# Fitting a minibinder to a leucine-rich helix

How do you grip a surface that offers so little to hydrogen-bond with? Our site, on a DUF4234 domain-containing protein from Eubacteriales, is a helix lined with leucines, a tryptophan and a tyrosine, with an acidic loop at one end. Oily side chains are chemically much alike, yet a binder has to settle on one way of sitting against them.

Here is the target: MNVKDNRSFWVYLLLSIVTCGLYSIYFWYVYVEDLNTIFYGDGEDSPNYIIVLLLSWVTCGIYGVYWRYKQANRMYRESYDRYGVMIEENGSAILLWTLLGYLTGGIGQLVADYFMIQNLNKTALVYNSRAY

And here is our starting minibinder, with 71 residues and two helices facing the site: SNHQIATARIIIIVAIRSYRGDVRYYKDAIRRGASKEEVERAKGRVIFYKIITEIIIIVAKDYIEELEAAQ

Every structure and outcome here is a computational prediction, and none comes from an assay. Each trial mutates the binder and compares it with the best design so far, which we call the baseline.

## Trial 1: I to R at position 55

We begin on the binder's second helix, where I55 grazes target L99. If you make it arginine, predicted binding goes down sharply. The variant has no reliable placement, perhaps because a charge is costly so near the target's leucines.

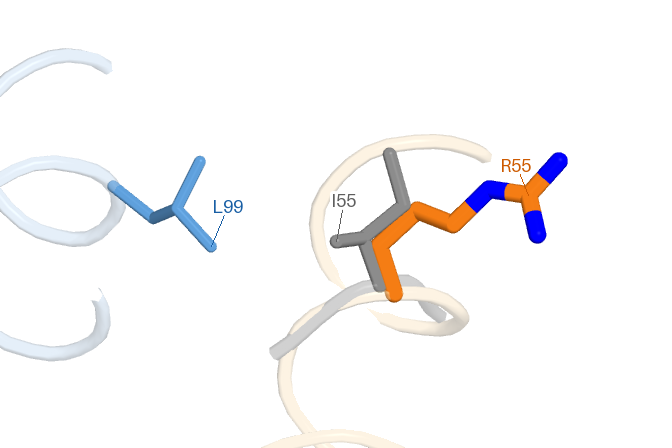
I to R at position 55 near target L99, with the variant laid onto the baseline pose, the old side chain gray, the new one orange and target residues blue. Only one of the repeated predictions is pictured each time, with dashes for its possible hydrogen bonds; the text goes by what most predictions agree on, which may be fewer bonds.

## Trial 2: Y to H at position 49

On the same helix, Y49 rests against target L103. With histidine there, modelled engagement of the target intensifies. H49 keeps that contact, and binder I52 now reaches target L99, so the smaller ring may let the helix settle more snugly. We carry this mutation forward.

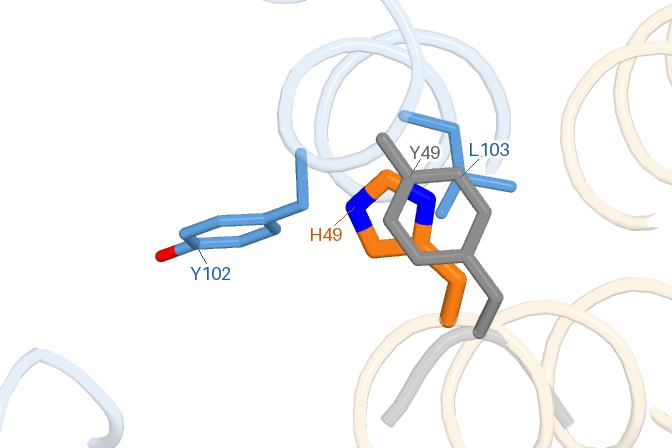
Y to H at position 49, with target Y102 and L103.

## Trial 3: I to K at position 30

I30, on the binder's first helix, makes no lasting contact with the target. Lysine may render the binder about as potent as the baseline, by prediction. It also stays clear of the target, which probably explains the indifference. We keep isoleucine.

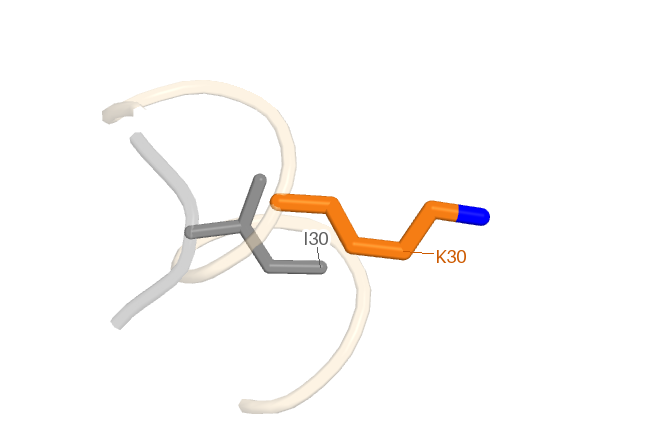
I to K at position 30, with no target residue near enough to draw.

## Trial 4: H to R at position 3

Early in the first helix, H3 brushes E88 in the target's acidic loop. Arginine leaves us with a predicted binder of about equal strength. R3 does form a salt bridge with E88, but such pairs often gain little where water competes for both charges. The baseline stands.

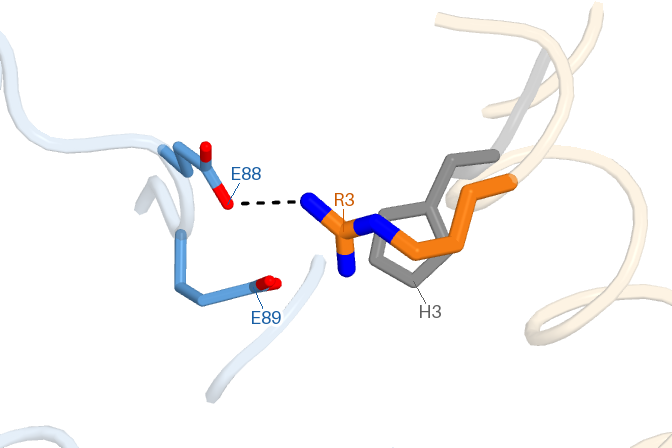
H to R at position 3, with target E88 and E89.

## Trial 5: I to F at position 10 and I to V at position 12

Neither of these first-helix isoleucines touches the target consistently. If you make them phenylalanine and valine, computed binding goes up. The new residues have no consistent contact either, so the contacts don't explain the gain, and we can't credit one mutation over the other. Both join the baseline.

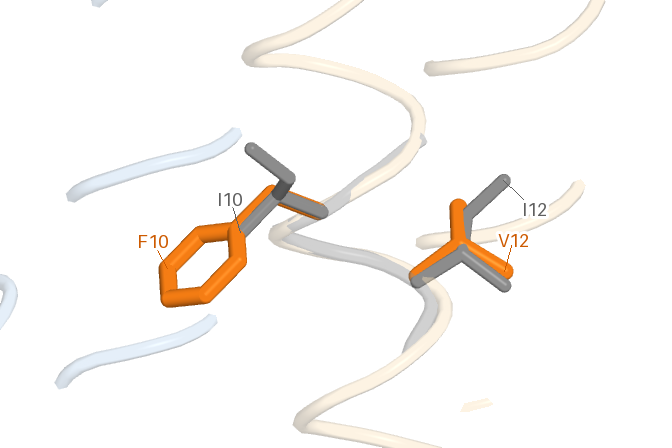
I to F at position 10 and I to V at position 12, with no target residue in drawing range.

## Trial 6: I to E at position 11 and I to V at position 52

Binder I11 nestles among target L96, W97 and L100, while I52, on the second helix, meets target L99 and L103. With glutamate and valine in their places, predicted engagement wanes severely.

E11 keeps those neighbours and even hydrogen-bonds to W97, while V52 retains only L103. A hydrogen bond may not repay stripping water from a carboxylate, though this trial alone can't separate the mutations. We take neither.

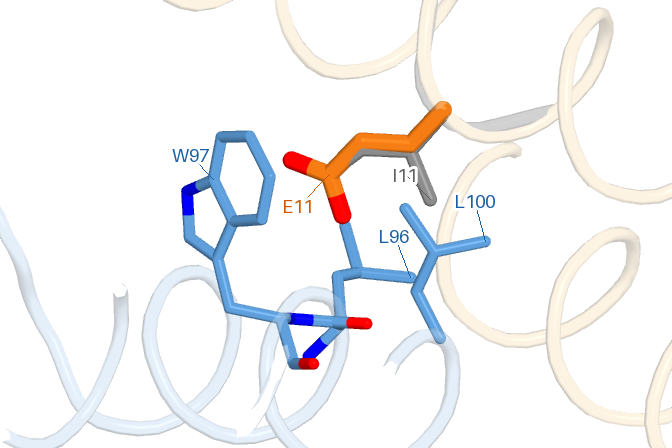
I to E at position 11, with target L96, W97 and L100.

## Trial 7: V to R at position 59

V59, on the second helix, lies against target L95 and L96. Arginine is expected to render the binder far less potent. The pose changes, and R59 merely skims V18 of the target, outside our site. A long, charged side chain probably can't be housed against those leucines, so valine stays.

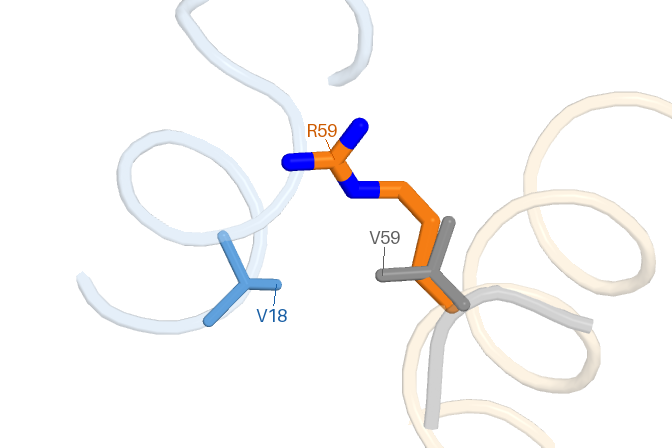
V to R at position 59 near target V18, with the old binder laid onto the new pose.

## Trial 8: I to Q at position 52 and E to F at position 66

Binder I52 spans target L99 and L103, and E66, further along its helix, lightly meets target N90. Glutamine and phenylalanine together leave a much weaker predicted binder, with no trustworthy pose. A polar amide between leucines is a plausible cause, but the phenylalanine could also contribute. We drop both.

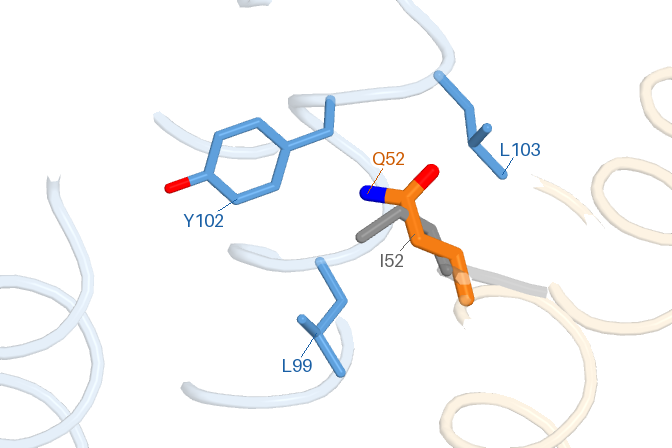
I to Q at position 52, with target L99, Y102 and L103.

## Trial 9: H to N at position 3 and I to W at position 11

On the first helix, H3 just reaches target E88, and I11 contacts target L96, W97 and L100. If you put in asparagine and tryptophan, modelled binding goes down steeply.

N3 has no stable partner, and W11 misses L96. Binder V14 and I52 lose target L100 and L99 respectively, while binder I55 picks up L99 and V59 picks up S92. The large ring may be shifting the interface, though it isn't tested alone. The baseline holds.

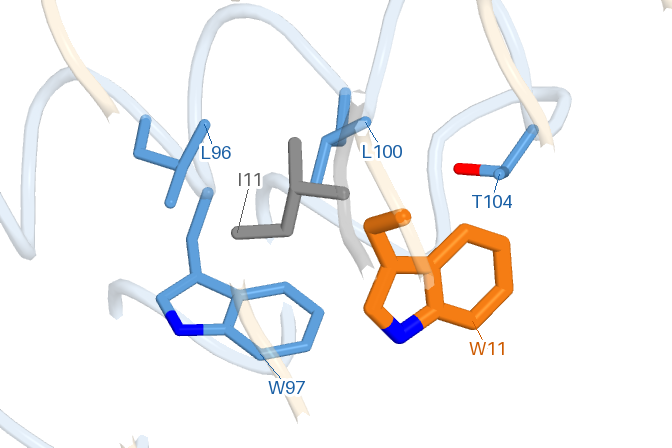
I to W at position 11, with target L96, W97, L100 and T104.

## Trial 10: I to Y at position 11 and S to M at position 18

Now we mutate I11, in its cluster around target W97, along with binder S18, which sits two turns on and grazes target L103. Computed engagement by the tyrosine and methionine variant wanes drastically. No dependable pose emerges. Both side chains grow, so crowding is a reasonable guess, and we keep neither.

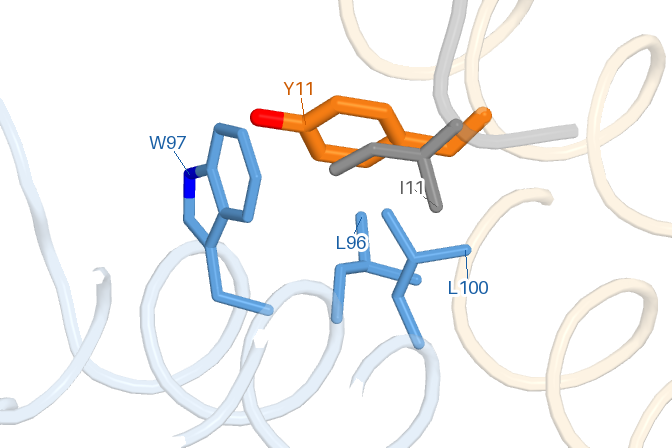
I to Y at position 11, with target L96, W97 and L100.

## Trial 11: Y to K at position 63

Late in the second helix, Y63 covers target S92 and A93. Lysine is predicted to render the binder far less potent. The binder sits differently, and K63 finds no regular partner. A flat ring probably covers those small residues in a way a flexible, charged chain can't. Tyrosine stays.

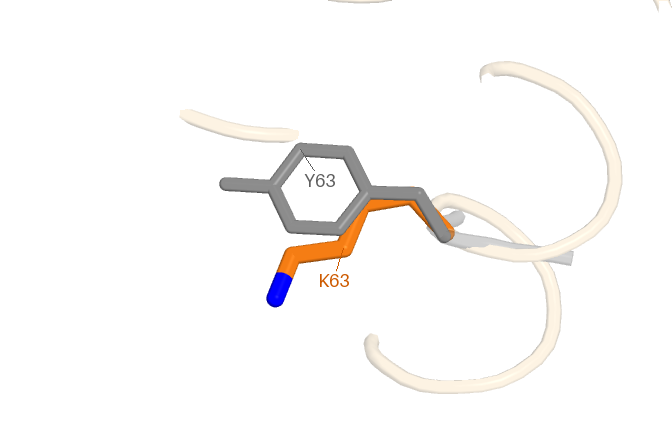
Y to K at position 63, with the old binder laid onto the new pose and no target residue close enough to show.

## Trial 12: I to L at position 55

We return to binder I55, at the fringe of target L99. Leucine leaves a roughly equal binder in the prediction, and touches L99 just as lightly. Set beside the arginine result, this suggests a position that accepts a similar hydrocarbon but not a long, charged group. The baseline is unchanged.

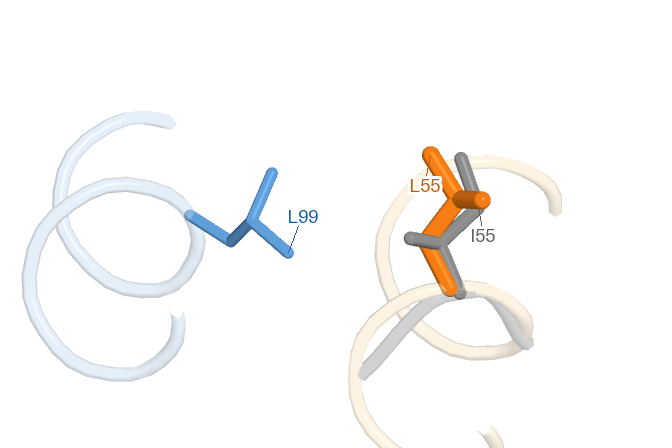
I to L at position 55, with target L99.

## Trial 13: I to V at position 52

Binder I52 leans on target L99 and L103. If you shorten it to valine and change nothing else, predicted binding more or less stays put. V52 still reaches both leucines, so the missing carbon seems dispensable. That points to the glutamate as the likely main problem in trial 6. We stay with isoleucine.

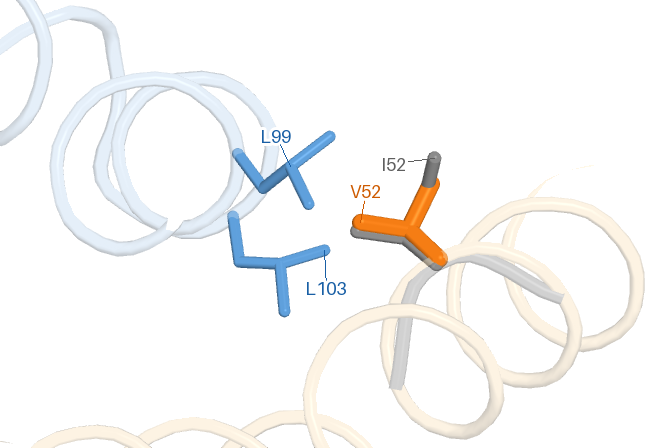
I to V at position 52, with target L99 and L103.

## Trial 14: A to W at position 8 and I to M at position 56

A8, on the first helix, skims target L96, and I56, on the second, presses against target L99. With tryptophan and methionine, modelled engagement wanes greatly, and the binder can't be placed with confidence. Tryptophan may not fit an alanine's space, or methionine may pack less neatly than isoleucine. We set both aside.

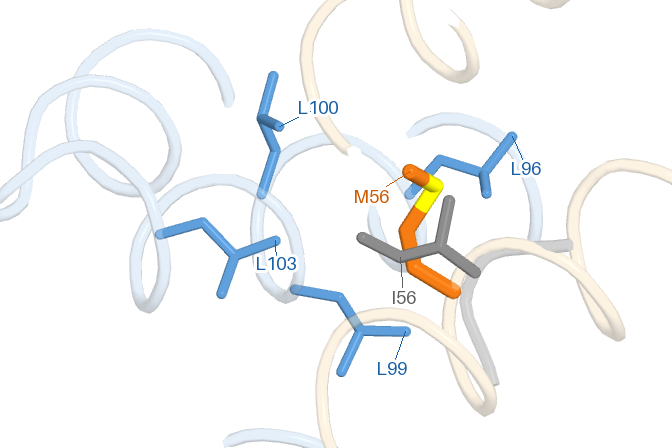
I to M at position 56, with the variant laid onto the baseline pose beside target L96, L99, L100 and L103.

## Trial 15: I to V at position 11 and F to L at position 48

Binder I11 meets target L96, W97 and L100, and F48, on the second helix, lies against target Y102. Valine and leucine may render the binder less potent, according to the prediction.

V11 keeps its partners, but L48 lets go of Y102. Elsewhere, binder F10 gains target W97 and I52 loses target L99. The lost aromatic pairing could explain the decline, as could a looser fit from valine. Neither goes forward.

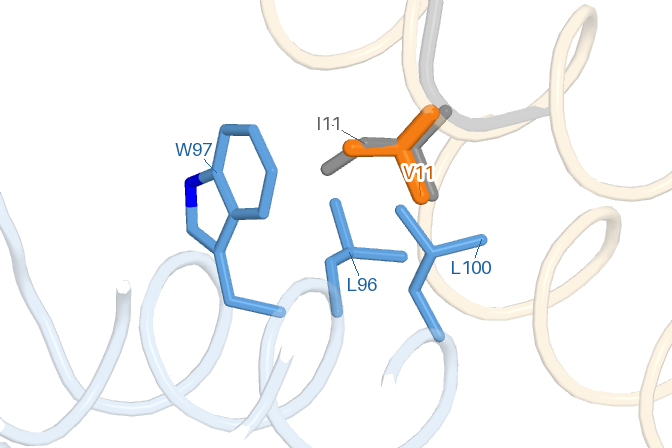
I to V at position 11, with target L96, W97 and L100.

## Trial 16: I to W at position 11 and S to L at position 18

Again we start from binder I11 among target L96, W97 and L100, and binder S18 at the edge of L103. Tryptophan and leucine leave a far weaker computed binder.

L18 does settle against L103, and binder I56 gains L100. But W11 misses L96 and binder V14 loses L100, just as in trial 9. That repetition casts suspicion on the tryptophan's bulk. We keep the baseline.

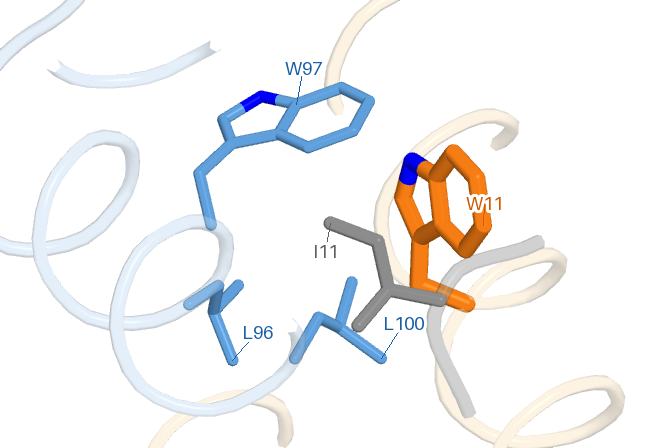
I to W at position 11, with target L96, W97 and L100.

## Trial 17: S to V at position 18

This time binder S18, with its glancing touch on target L103, changes alone. If you make it valine, predicted binding goes up. Binder V18 sits against L103, and I52 adds target Y102. A small hydrocarbon probably suits that leucine better than a hydroxyl does. This becomes the baseline.

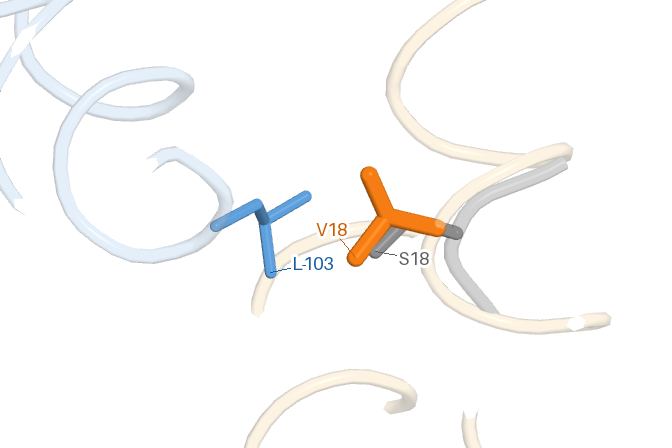
S to V at position 18, with target L103.

## Trial 18: I to L at position 11

We swap binder I11, against target L96, W97 and L100, for its isomer. Modelled engagement by the leucine variant wanes. L11 holds L96 and W97 but loses L100, which binder I56 now contacts. Since size and greasiness hardly change, branching seems to matter here. Isoleucine stays.

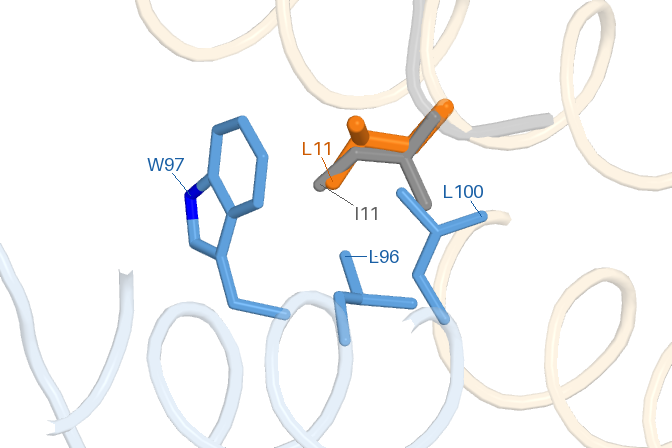
I to L at position 11, with target L96, W97 and L100.

## Trial 19: T to V at position 7 and A to L at position 60

T7, on the first helix, rests on target W97, and A60, on the second, fits against target L96. Valine and leucine are expected to render the binder far less potent.

V7 keeps W97 and binder E66 gains a hydrogen bond to target N90, but L60 only brushes L96. A larger residue making less contact suggests it props the surfaces apart, although we can't clear the valine. We adopt neither.

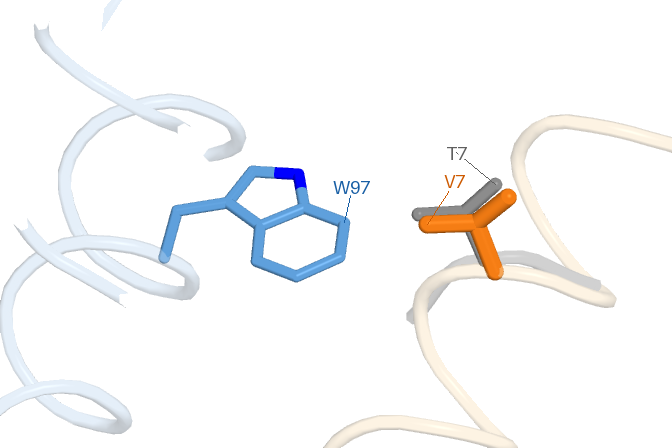
T to V at position 7, with target W97.

## What this target wants from a binder

The best design in the series is the one from trial 17. It carries I to F at position 10, I to V at position 12, S to V at position 18 and Y to H at position 49. Its predicted binding is far better than the start's, and its interface is modelled with confidence.

Here is its sequence: SNHQIATARFIVIVAIRVYRGDVRYYKDAIRRGASKEEVERAKGRVIFHKIITEIIIIVAKDYIEELEAAQ

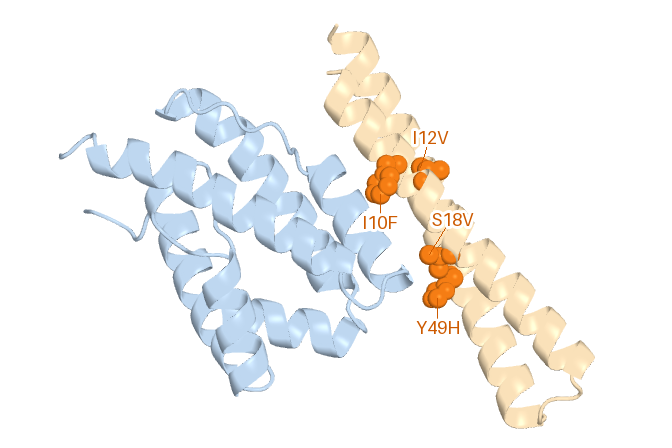
The whole final complex, with the target pale blue, the binder pale orange and the side chains that differ from the start as orange spheres.

The predictions favor a closely fitted, mostly nonpolar face. On the binder's first helix, position 11 meets target L96, W97 and L100 and does best as isoleucine, since every variant that replaces it fares worse. Valines at 14 and 18 cover target L100 and L103. Binder T7 and, in this final model, F10 lie against W97, while Q4 hydrogen-bonds to the backbone of target E88.

On the second helix, the favored design has rings at the ends: F48 on target Y102, histidine rather than tyrosine at 49 on L103, and Y63 over S92, A93 and L96. Between them it is aliphatic. Binder I52 meets target L99, Y102 and L103, with valine tolerated when tried alone. Binder I56 meets L99, V59 meets L95 and L96, and little A60 fits against L96.

The predictions disfavor long, charged side chains at binder positions 55, 59 and 63, and probably a charge at 11. Extra bulk at 8, 11 or 60 and polarity at 52 also look risky, though that evidence comes from paired mutations. An added salt bridge to the acidic loop brings no clear predicted gain, so look first to nonpolar side chains of a size and shape that fit the target's helix.